Side-chain swaps in a nanobody directed at a polysaccharide export protein

The target was a periplasmic protein involved in polysaccharide export, with the sequence: MTRIVEDEVPGDGHEWRYYRKRPVVIQAAKVRQRVEVETREGTVVAEPGDYLLIGVEGEVYPCDADIFEKTYDRVVRS

The starting nanobody, numbered sequentially along its chain, was: QVQLQESGGGLVQAGGSLRLSCAASGILLSENLLAWYRQTPGKQRERIAIITKIGTKIYVDSVKGRFTISRDDAKNTMYLQMNSLIPEDTAVYYCNLDRLRGGDAEEFWGRGTQVTVSS

This is the structural model for those sequences.
């Protein structure tokens, strides 16, 4: 008998709950030219106009400028 | 009390190499975002190399391929290996640490070490 694993059946086999993400501070820069960053998990690419982000766990990833500017505020270093 | 102390600067001929060290006390380098900056007189400090908590390295174009940032967690020390030096690399080099916490950011600086590259 084959069972459908709960996380493989969108919507129907799941118990949906609301969560609030804990706030974090990250570093980011808007890149002016294509940037390639070598990571242990592979090469990350940021295109001109995107932001390159450094997460709290040290992960590096790109983000579209429109998305970044809607979801982040600049903070002051202490 | 957090302290960062750079060493390894000096005078070197063009084409030569230097290795800068940044020893830390009062904070673990392995848990934080680390960087090297440099500054020439009359200009703003420039972040030239970053190493993240998980070891990802990012460089500005002017040093990429010539400089290598690294970290020795057992010694709580960060390094900058500087190869193929040119006179334009002459600057004061600073060790920098950014401690990021939920909703807050805190940075620490060393006092700097002079690197002078002669032609």
């Amino acid at each position: 008998m084959t069972r459908i694993v709960e996380d493989e059946v969108p919507g129907d086999g799941h118990e949906w709950r609301y969560y609030r993400k804990r706030p974090v501070v990250i570093q980011a820069a808007k890149v002016r030219q294509r940037v390639e960053v070598e990571t242990r998990e592979g090469t990350v690419v940021a295109e001109p106009g995107d932001y390159l982000l450094i997460g709290v766990e040290g992960e590096v990833y790109p983000c579209d400028a429109d998305i970044f500017e809607k979801t982040y505020d600049r903070v002051v270093r202490s | 009390q957090v302290q960062l102390q750079e060493s390894g600067g000096g005078l070197v001929q063009a084409g030569g190499s230097l290795r800068l060290s940044c020893a830390a006390s009062g904070i673990l380098l392995s848990e934080n975002l680390l960087a090297w900056y440099r500054q020439t007189p009359g200009k703003q400090r420039e972040r030239i190399a970053i190493i993240t908590k998980i070891g990802t390295k990012i460089y500005v174009d002017s040093v990429k391929g010539r400089f290598t940032i690294s970290r020795d967690d057992a010694k709580n020390t960060m390094y900058l290996q500087m190869n193929s030096l040119i006179p334009e690399d002459t600057a004061v080099y600073y060790c920098n640490l950014d401690r990021l916490r939920g909703g807050d950011a805190e940075e620490f600086w060393g006092r700097g070490t002079q690197v002078t590259v002669s032609s």

All structures and outcomes were obtained by computation, and none was measured.

The first design put isoleucine in place of Thr52 in the binder's CDR2 loop and alanine in place of Gly103 in CDR3, and the pair was a predicted setback for binding. Neither this design nor its parent, meaning the best design so far, could be placed reliably on the target, so contacts offered no explanation. The swaps were dropped.

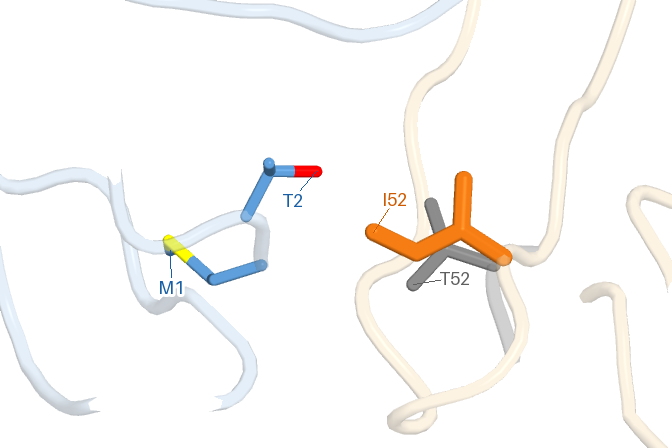
Isoleucine in place of binder Thr52 near target Met1 and Thr2, with the parent laid onto the new pose, the old side chain gray, the new one orange and target residues blue. Throughout, dashed lines are the polar contacts of just the one model drawn; the discussion ignores those that don't recur across predictions.

Relative to the parent, leucine in place of Ile50 and asparagine in place of Thr52, both in CDR2, made the modelled interaction weaker. The binding geometry was again too uncertain to interpret, and the starting nanobody remained the parent.

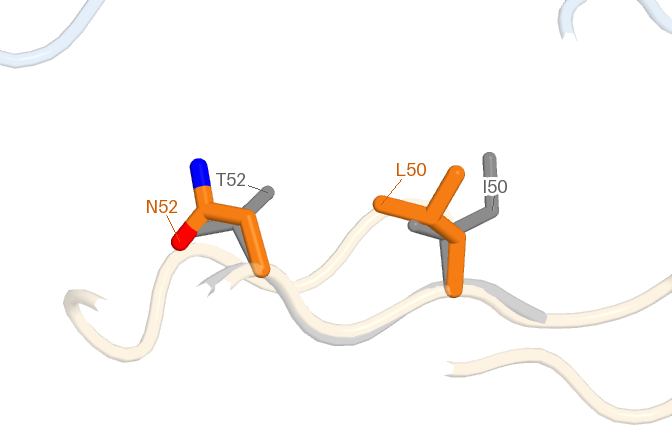
Asparagine in place of binder Thr52 and leucine in place of Ile50, with the parent laid onto the new pose and no target residue near enough to draw.

Modelling suggested that, with isoleucine in place of both Thr56 in CDR2 and Gly103 in CDR3, the binder gained affinity. A credible pose emerged, in which binder Ile56 lay against target Thr39, Glu59 and Val60, and binder Ile103 rested on target Pro23. The added nonpolar surface may have helped seat the loops, although neither swap could be credited alone. This design became the parent.

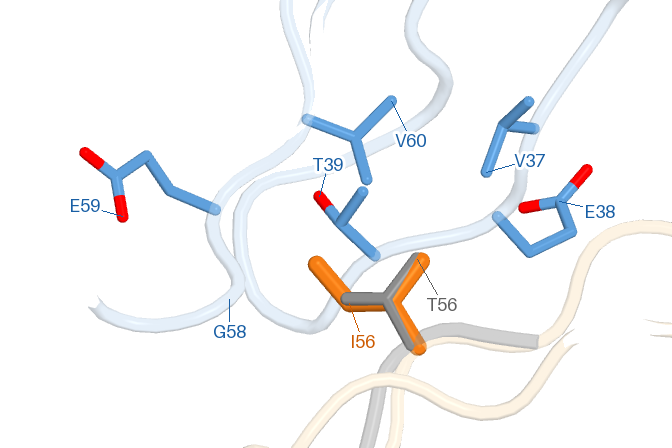
Isoleucine in place of binder Thr56, with target Val37, Thr39, Glu59 and Val60.

The complex bearing asparagine in place of Asp98 and glutamate in place of Gly102, both in CDR3, was predicted to be looser than the parent's. Binder Asp98 had hydrogen-bonded to target Gln27, which the asparagine only grazed. Binder Gly102 had shared a backbone hydrogen bond with target Val25, whereas the glutamate merely skimmed target Arg22 to Val25. The loop apparently shifted: binder Arg101 took over the bond to Val25, binder Ala105 made a backbone bond with target Ser78, and binder Ile103 left target Pro23. The parent was kept.

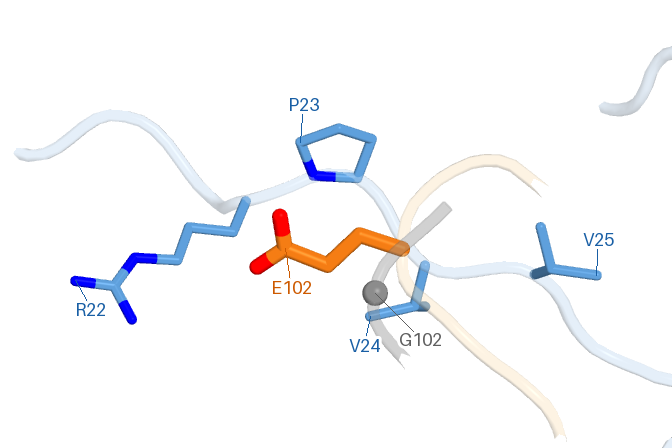
Glutamate in place of binder Gly102, with target Arg22, Pro23, Val24 and Val25.

With methionine in place of Ile50 in CDR2 and tryptophan in place of Gly102 in CDR3, the predicted effect was strongly unfavorable. In the parent, binder Ile50 had leaned on target Ile54 and Gly102 had bonded to target Val25, but this design had no dependable pose and was discarded. A bulky indole may not have fitted where the two backbones met.

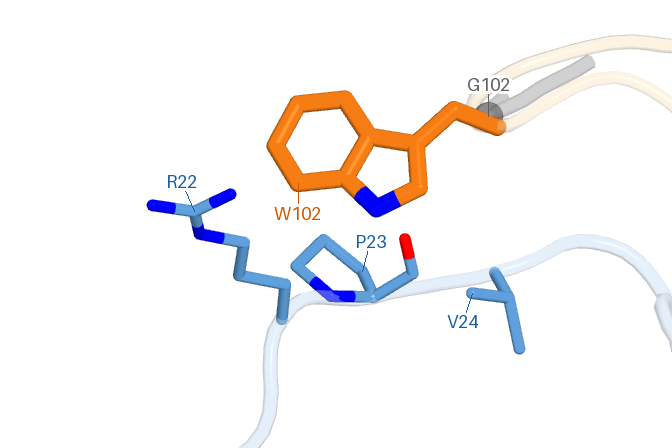
Tryptophan in place of binder Gly102, with target Arg22, Pro23 and Val24.

The interface with threonine in place of Ile50 in CDR2 and isoleucine in place of Ala105 in CDR3 was computed to be more stable. Binder Ala105 had scarcely reached target Val25 and Ser78. The isoleucine nestled against target Val25, Val75 and Arg77 and made a backbone hydrogen bond to that arginine, suggesting that a larger aliphatic group suited this patch. Meanwhile, binder Thr50 kept only a faint contact with target Ile54, and binder Lys53 lost its salt bridge to target Glu57. Both swaps were carried forward.

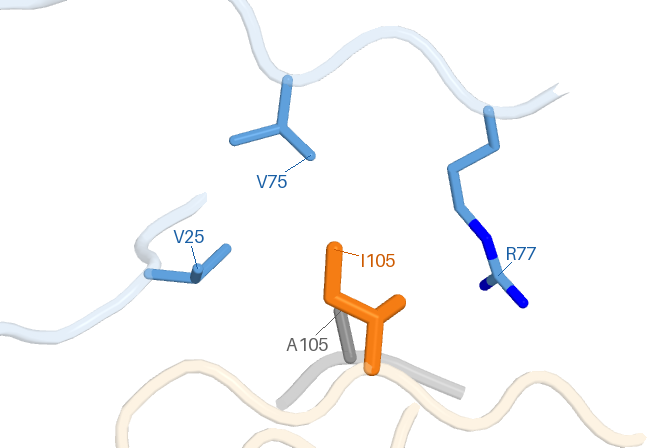
Isoleucine in place of binder Ala105, with target Val25, Val75 and Arg77.

Introduced into the new parent's CDR3, isoleucine in place of Leu100 and lysine in place of Gly102 were a large predicted setback. Packing at binder position 100 moved from target Ile26 to Val25. The lysine only brushed target Pro23 and Val25, without the glycine's backbone bond, and binder Ile103 again lost its hold on Pro23. The loop's fit seemed easily disturbed, and neither swap was kept.

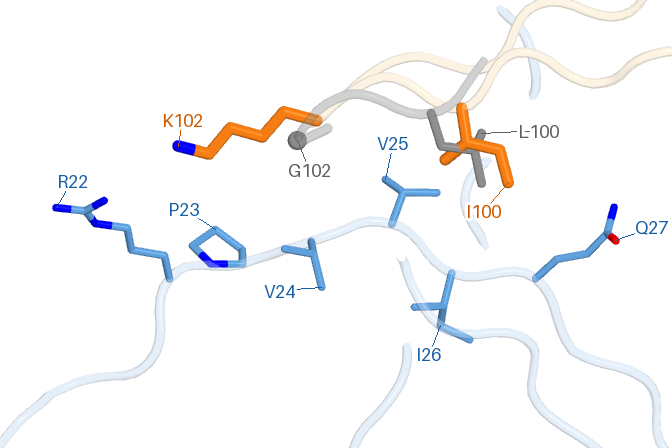
Lysine in place of binder Gly102 and isoleucine in place of Leu100, with target Arg22 through Gln27.

Compared with the parent, aspartate in place of Leu100 and proline in place of Ile103, both in CDR3, made the predicted interaction much weaker. The original side chains had covered target Ile26 and Pro23, respectively, and no trustworthy pose remained. A charge beside a nonpolar residue could have been costly, as could proline's restriction of the backbone. The parent stood.

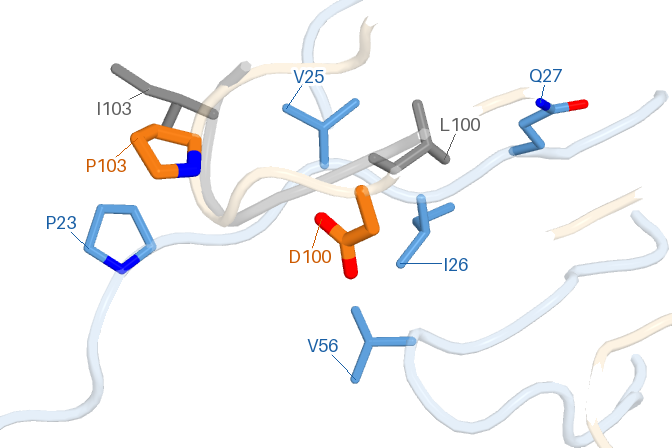
Proline in place of binder Ile103 and aspartate in place of Leu100, with target Pro23, Val25 and Ile26.

With glutamine in place of Leu33 in CDR1 and tyrosine in place of Ile54 in CDR2, modelling suggested that the binder lost much of its affinity. Binder Leu33 had sat against target Gln27 and Ile54, while the binder's own Ile54 had lain over target Gly58 and Glu59. The design could not be positioned with confidence, leaving added polarity and added bulk as possible causes, and it was set aside.

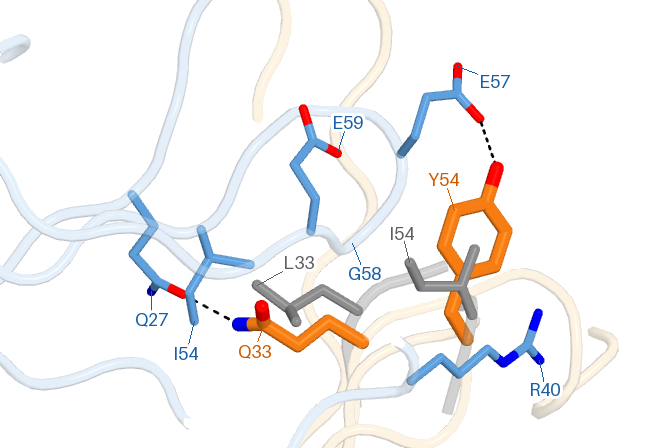
Tyrosine in place of binder Ile54 and glutamine in place of Leu33, with target Gln27, Ile54, Gly58 and Glu59.

The complex with serine in place of Lys53 in CDR2 and valine in place of Gly102 in CDR3 was expected to be far looser. Binder Lys53 had hydrogen-bonded to the backbone of target Val56 and run alongside target Glu57. Serine may have been too short to do the same, and branched valine may have hindered backbone pairing with target Val25, but there was no reliable pose to confirm either idea. The parent was unchanged.

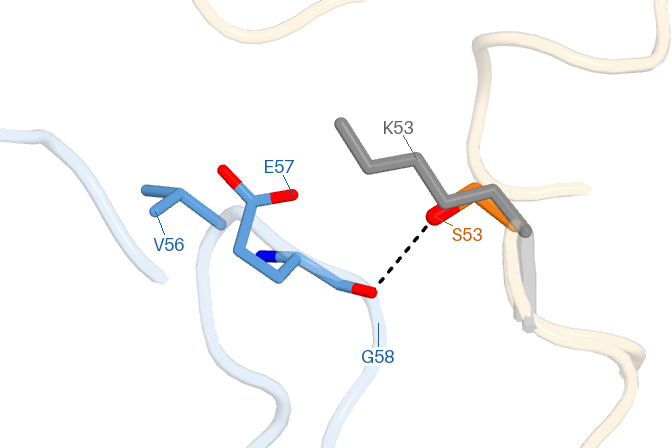
Serine in place of binder Lys53, with target Val56, Glu57 and Gly58.

Restoring isoleucine in place of Thr50, together with arginine in place of Lys53 in CDR2, was computed to be highly unfavorable. Binder Ile50 regained its packing against target Ile54, and the arginine kept the lysine's contacts while adding a salt bridge to target Glu57. However, binder Thr52 and Ile58 both came away from target Ile54. Those losses may have outweighed the gains, though they did not readily explain so large a decline. Both swaps were rejected.

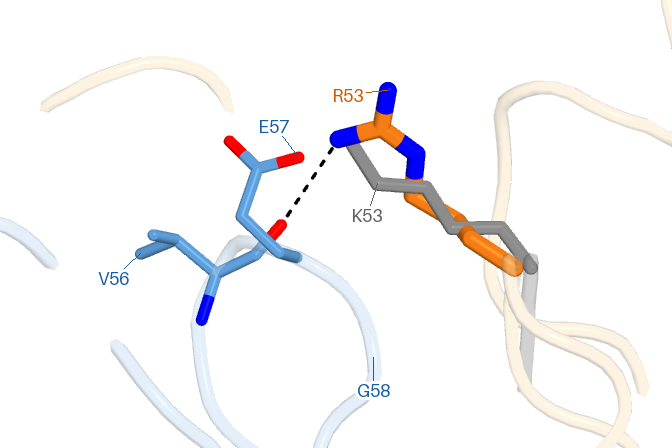
Arginine in place of binder Lys53, with target Val56, Glu57 and Gly58.

With arginine in place of Ile54 in CDR2 and glycine in place of Asp98 in CDR3, the modelled interface was much less stable. The arginine stretched across target Glu57, Gly58 and Glu59 and bonded to the Glu57 backbone, and binder Leu100 gained contact with target Val25. The glycine, however, gave up the hydrogen bond to target Gln27. That loss, or a more flexible CDR3, may have been responsible, and the parent was retained.

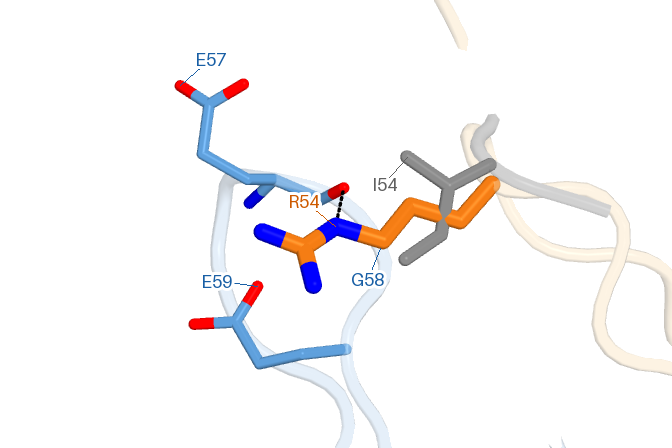
Arginine in place of binder Ile54, with target Glu57, Gly58 and Glu59.

Introduced into CDR2, threonine in place of Ile56 and leucine in place of Ile58 were roughly neutral for predicted binding. Binder position 56 kept target Val60 but lost Thr39 and Glu59, while position 58 kept target Val37 but lost Leu52, Ile54 and Val60. The contacts did not explain why this cost so little, but Ile56 appeared dispensable in this setting. The parent kept both isoleucines.

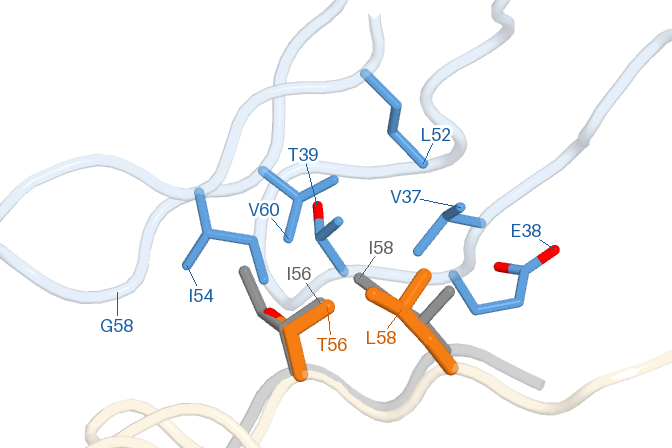
Threonine in place of binder Ile56 and leucine in place of Ile58, with target Val37, Thr39, Leu52, Ile54 and Val60.

Relative to the parent, leucine in place of Ile54 in CDR2 and serine in place of Asp98 in CDR3 made the computed interaction stronger. The leucine extended the packing on target Gly58 and Glu59 to Glu57, and the serine preserved the hydrogen bond to target Gln27 without a charge. Asparagine and glycine had both lost that bond in poorer designs, which suggested that it mattered. Binder Leu100 also reached target Val25, though it had done so in rejected designs too. This design became the parent.

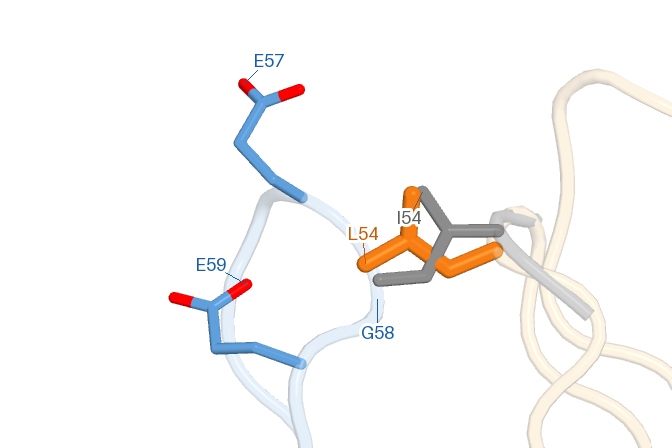
Leucine in place of binder Ile54, with target Glu57, Gly58 and Glu59.

Modelling indicated that, with glutamate in place of Gly55 and threonine in place of Lys57 in CDR2, the binder retained about the same affinity. Before and after, binder position 55 made no lasting contact and position 57 only grazed target Val37. Binder Lys53 recovered its salt bridge to target Glu57 without evident benefit, and the swaps were not adopted.

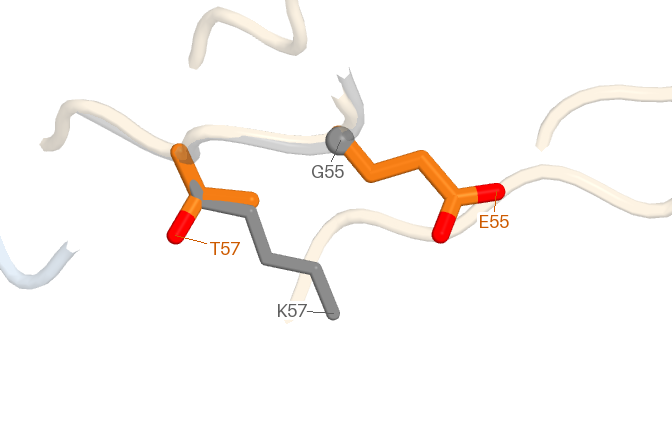
Threonine in place of binder Lys57 and glutamate in place of Gly55, with no target residue near enough to draw.

The complex bearing threonine in place of Lys57 in CDR2 and glutamate in place of Arg101 in CDR3 was predicted to differ little from the parent's. Binder position 57 stayed at the fringe of target Val37, and neither residue at 101 engaged the target steadily, which probably explained why even a charge reversal was tolerated. The parent was left as it was.

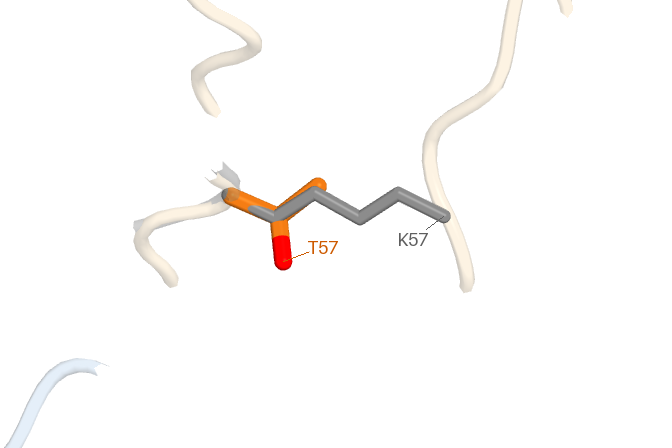
Threonine in place of binder Lys57, with no target residue close enough to show.

Arginine in place of Leu33 in CDR1, combined with asparagine in place of Lys53 in CDR2, was predicted to be unfavorable. The arginine kept the leucine's packing and added hydrogen bonds to target Gln27 and the backbone of target Ile54 and Gly55, but binder framework residue Arg47 lost its own bond to Gln27. The asparagine bonded to the backbone of target Glu57 instead of Val56 and lacked the lysine's packing. The new bonds may not have repaid the cost of burying a charge, and the design was dropped.

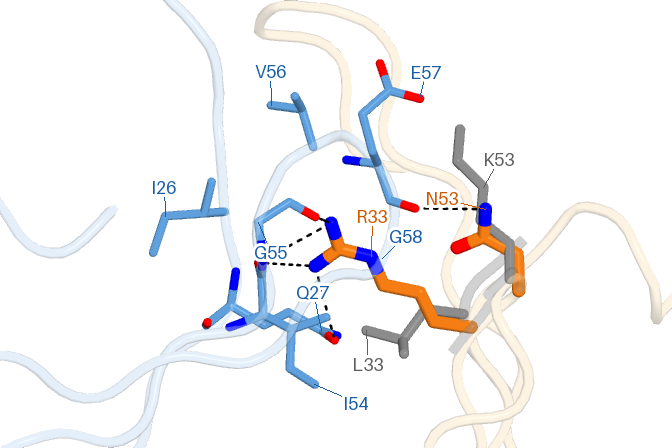
Arginine in place of binder Leu33 and asparagine in place of Lys53, with target Gln27, Ile54, Gly55, Val56 and Glu57.

The best design overall carried Thr50, Leu54, Ile56, Ser98, Ile103 and Ile105. Its predicted binding was far better than that of the starting nanobody, and its interface was modelled with moderate confidence.

Its sequence was: QVQLQESGGGLVQAGGSLRLSCAASGILLSENLLAWYRQTPGKQRERIATITKLGIKIYVDSVKGRFTISRDDAKNTMYLQMNSLIPEDTAVYYCNLSRLRGIDIEEFWGRGTQVTVSS

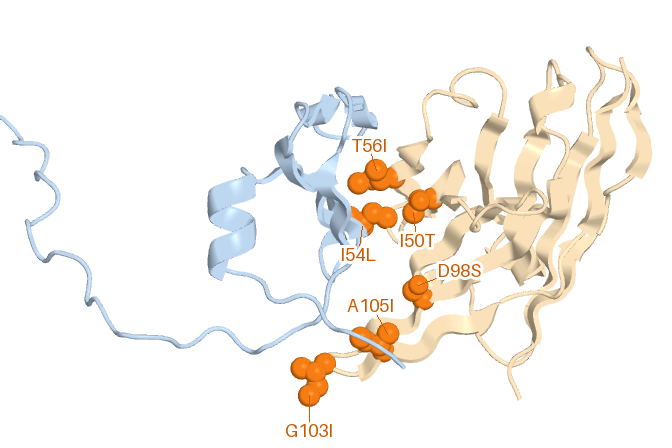
The whole final complex, with the target pale blue, the binder pale orange and the side chains that differ from the start as orange spheres.

Because the swaps came in pairs, the preferences at single positions remained inferences. In CDR3, the predictions favored aliphatic side chains on a largely nonpolar surface: binder Leu100 on target Val25 and Ile26, Ile103 on target Pro23, and Ile105 on target Val25, Val75 and Arg77. They also favored glycine at binder position 102, paired with the backbone of target Val25, and a small hydrogen-bonding residue at 98 facing target Gln27. In the other loops they favored binder Leu33, Thr52 and Ile58 around target Ile54, with threonine at 50 nearby, and binder Lys53, Leu54 and Ile56 along target Val56 to Val60. Binder Arg47, Lys64 and Glu107 made polar contacts with target Gln27, Glu36 and Arg77, respectively, but were never varied.

The predictions tolerated the changes tried at binder positions 55 to 58 and 101, but disfavored every design that replaced binder Leu33, Thr52, Lys53, Leu100 or Gly102. Designs that added polar contacts through a new arginine all fared worse, and a salt bridge to target Glu57 brought no evident gain. What the predictions favored was moderately sized nonpolar packing that left the hydrogen bonds to target Val25, Gln27 and Val56 intact.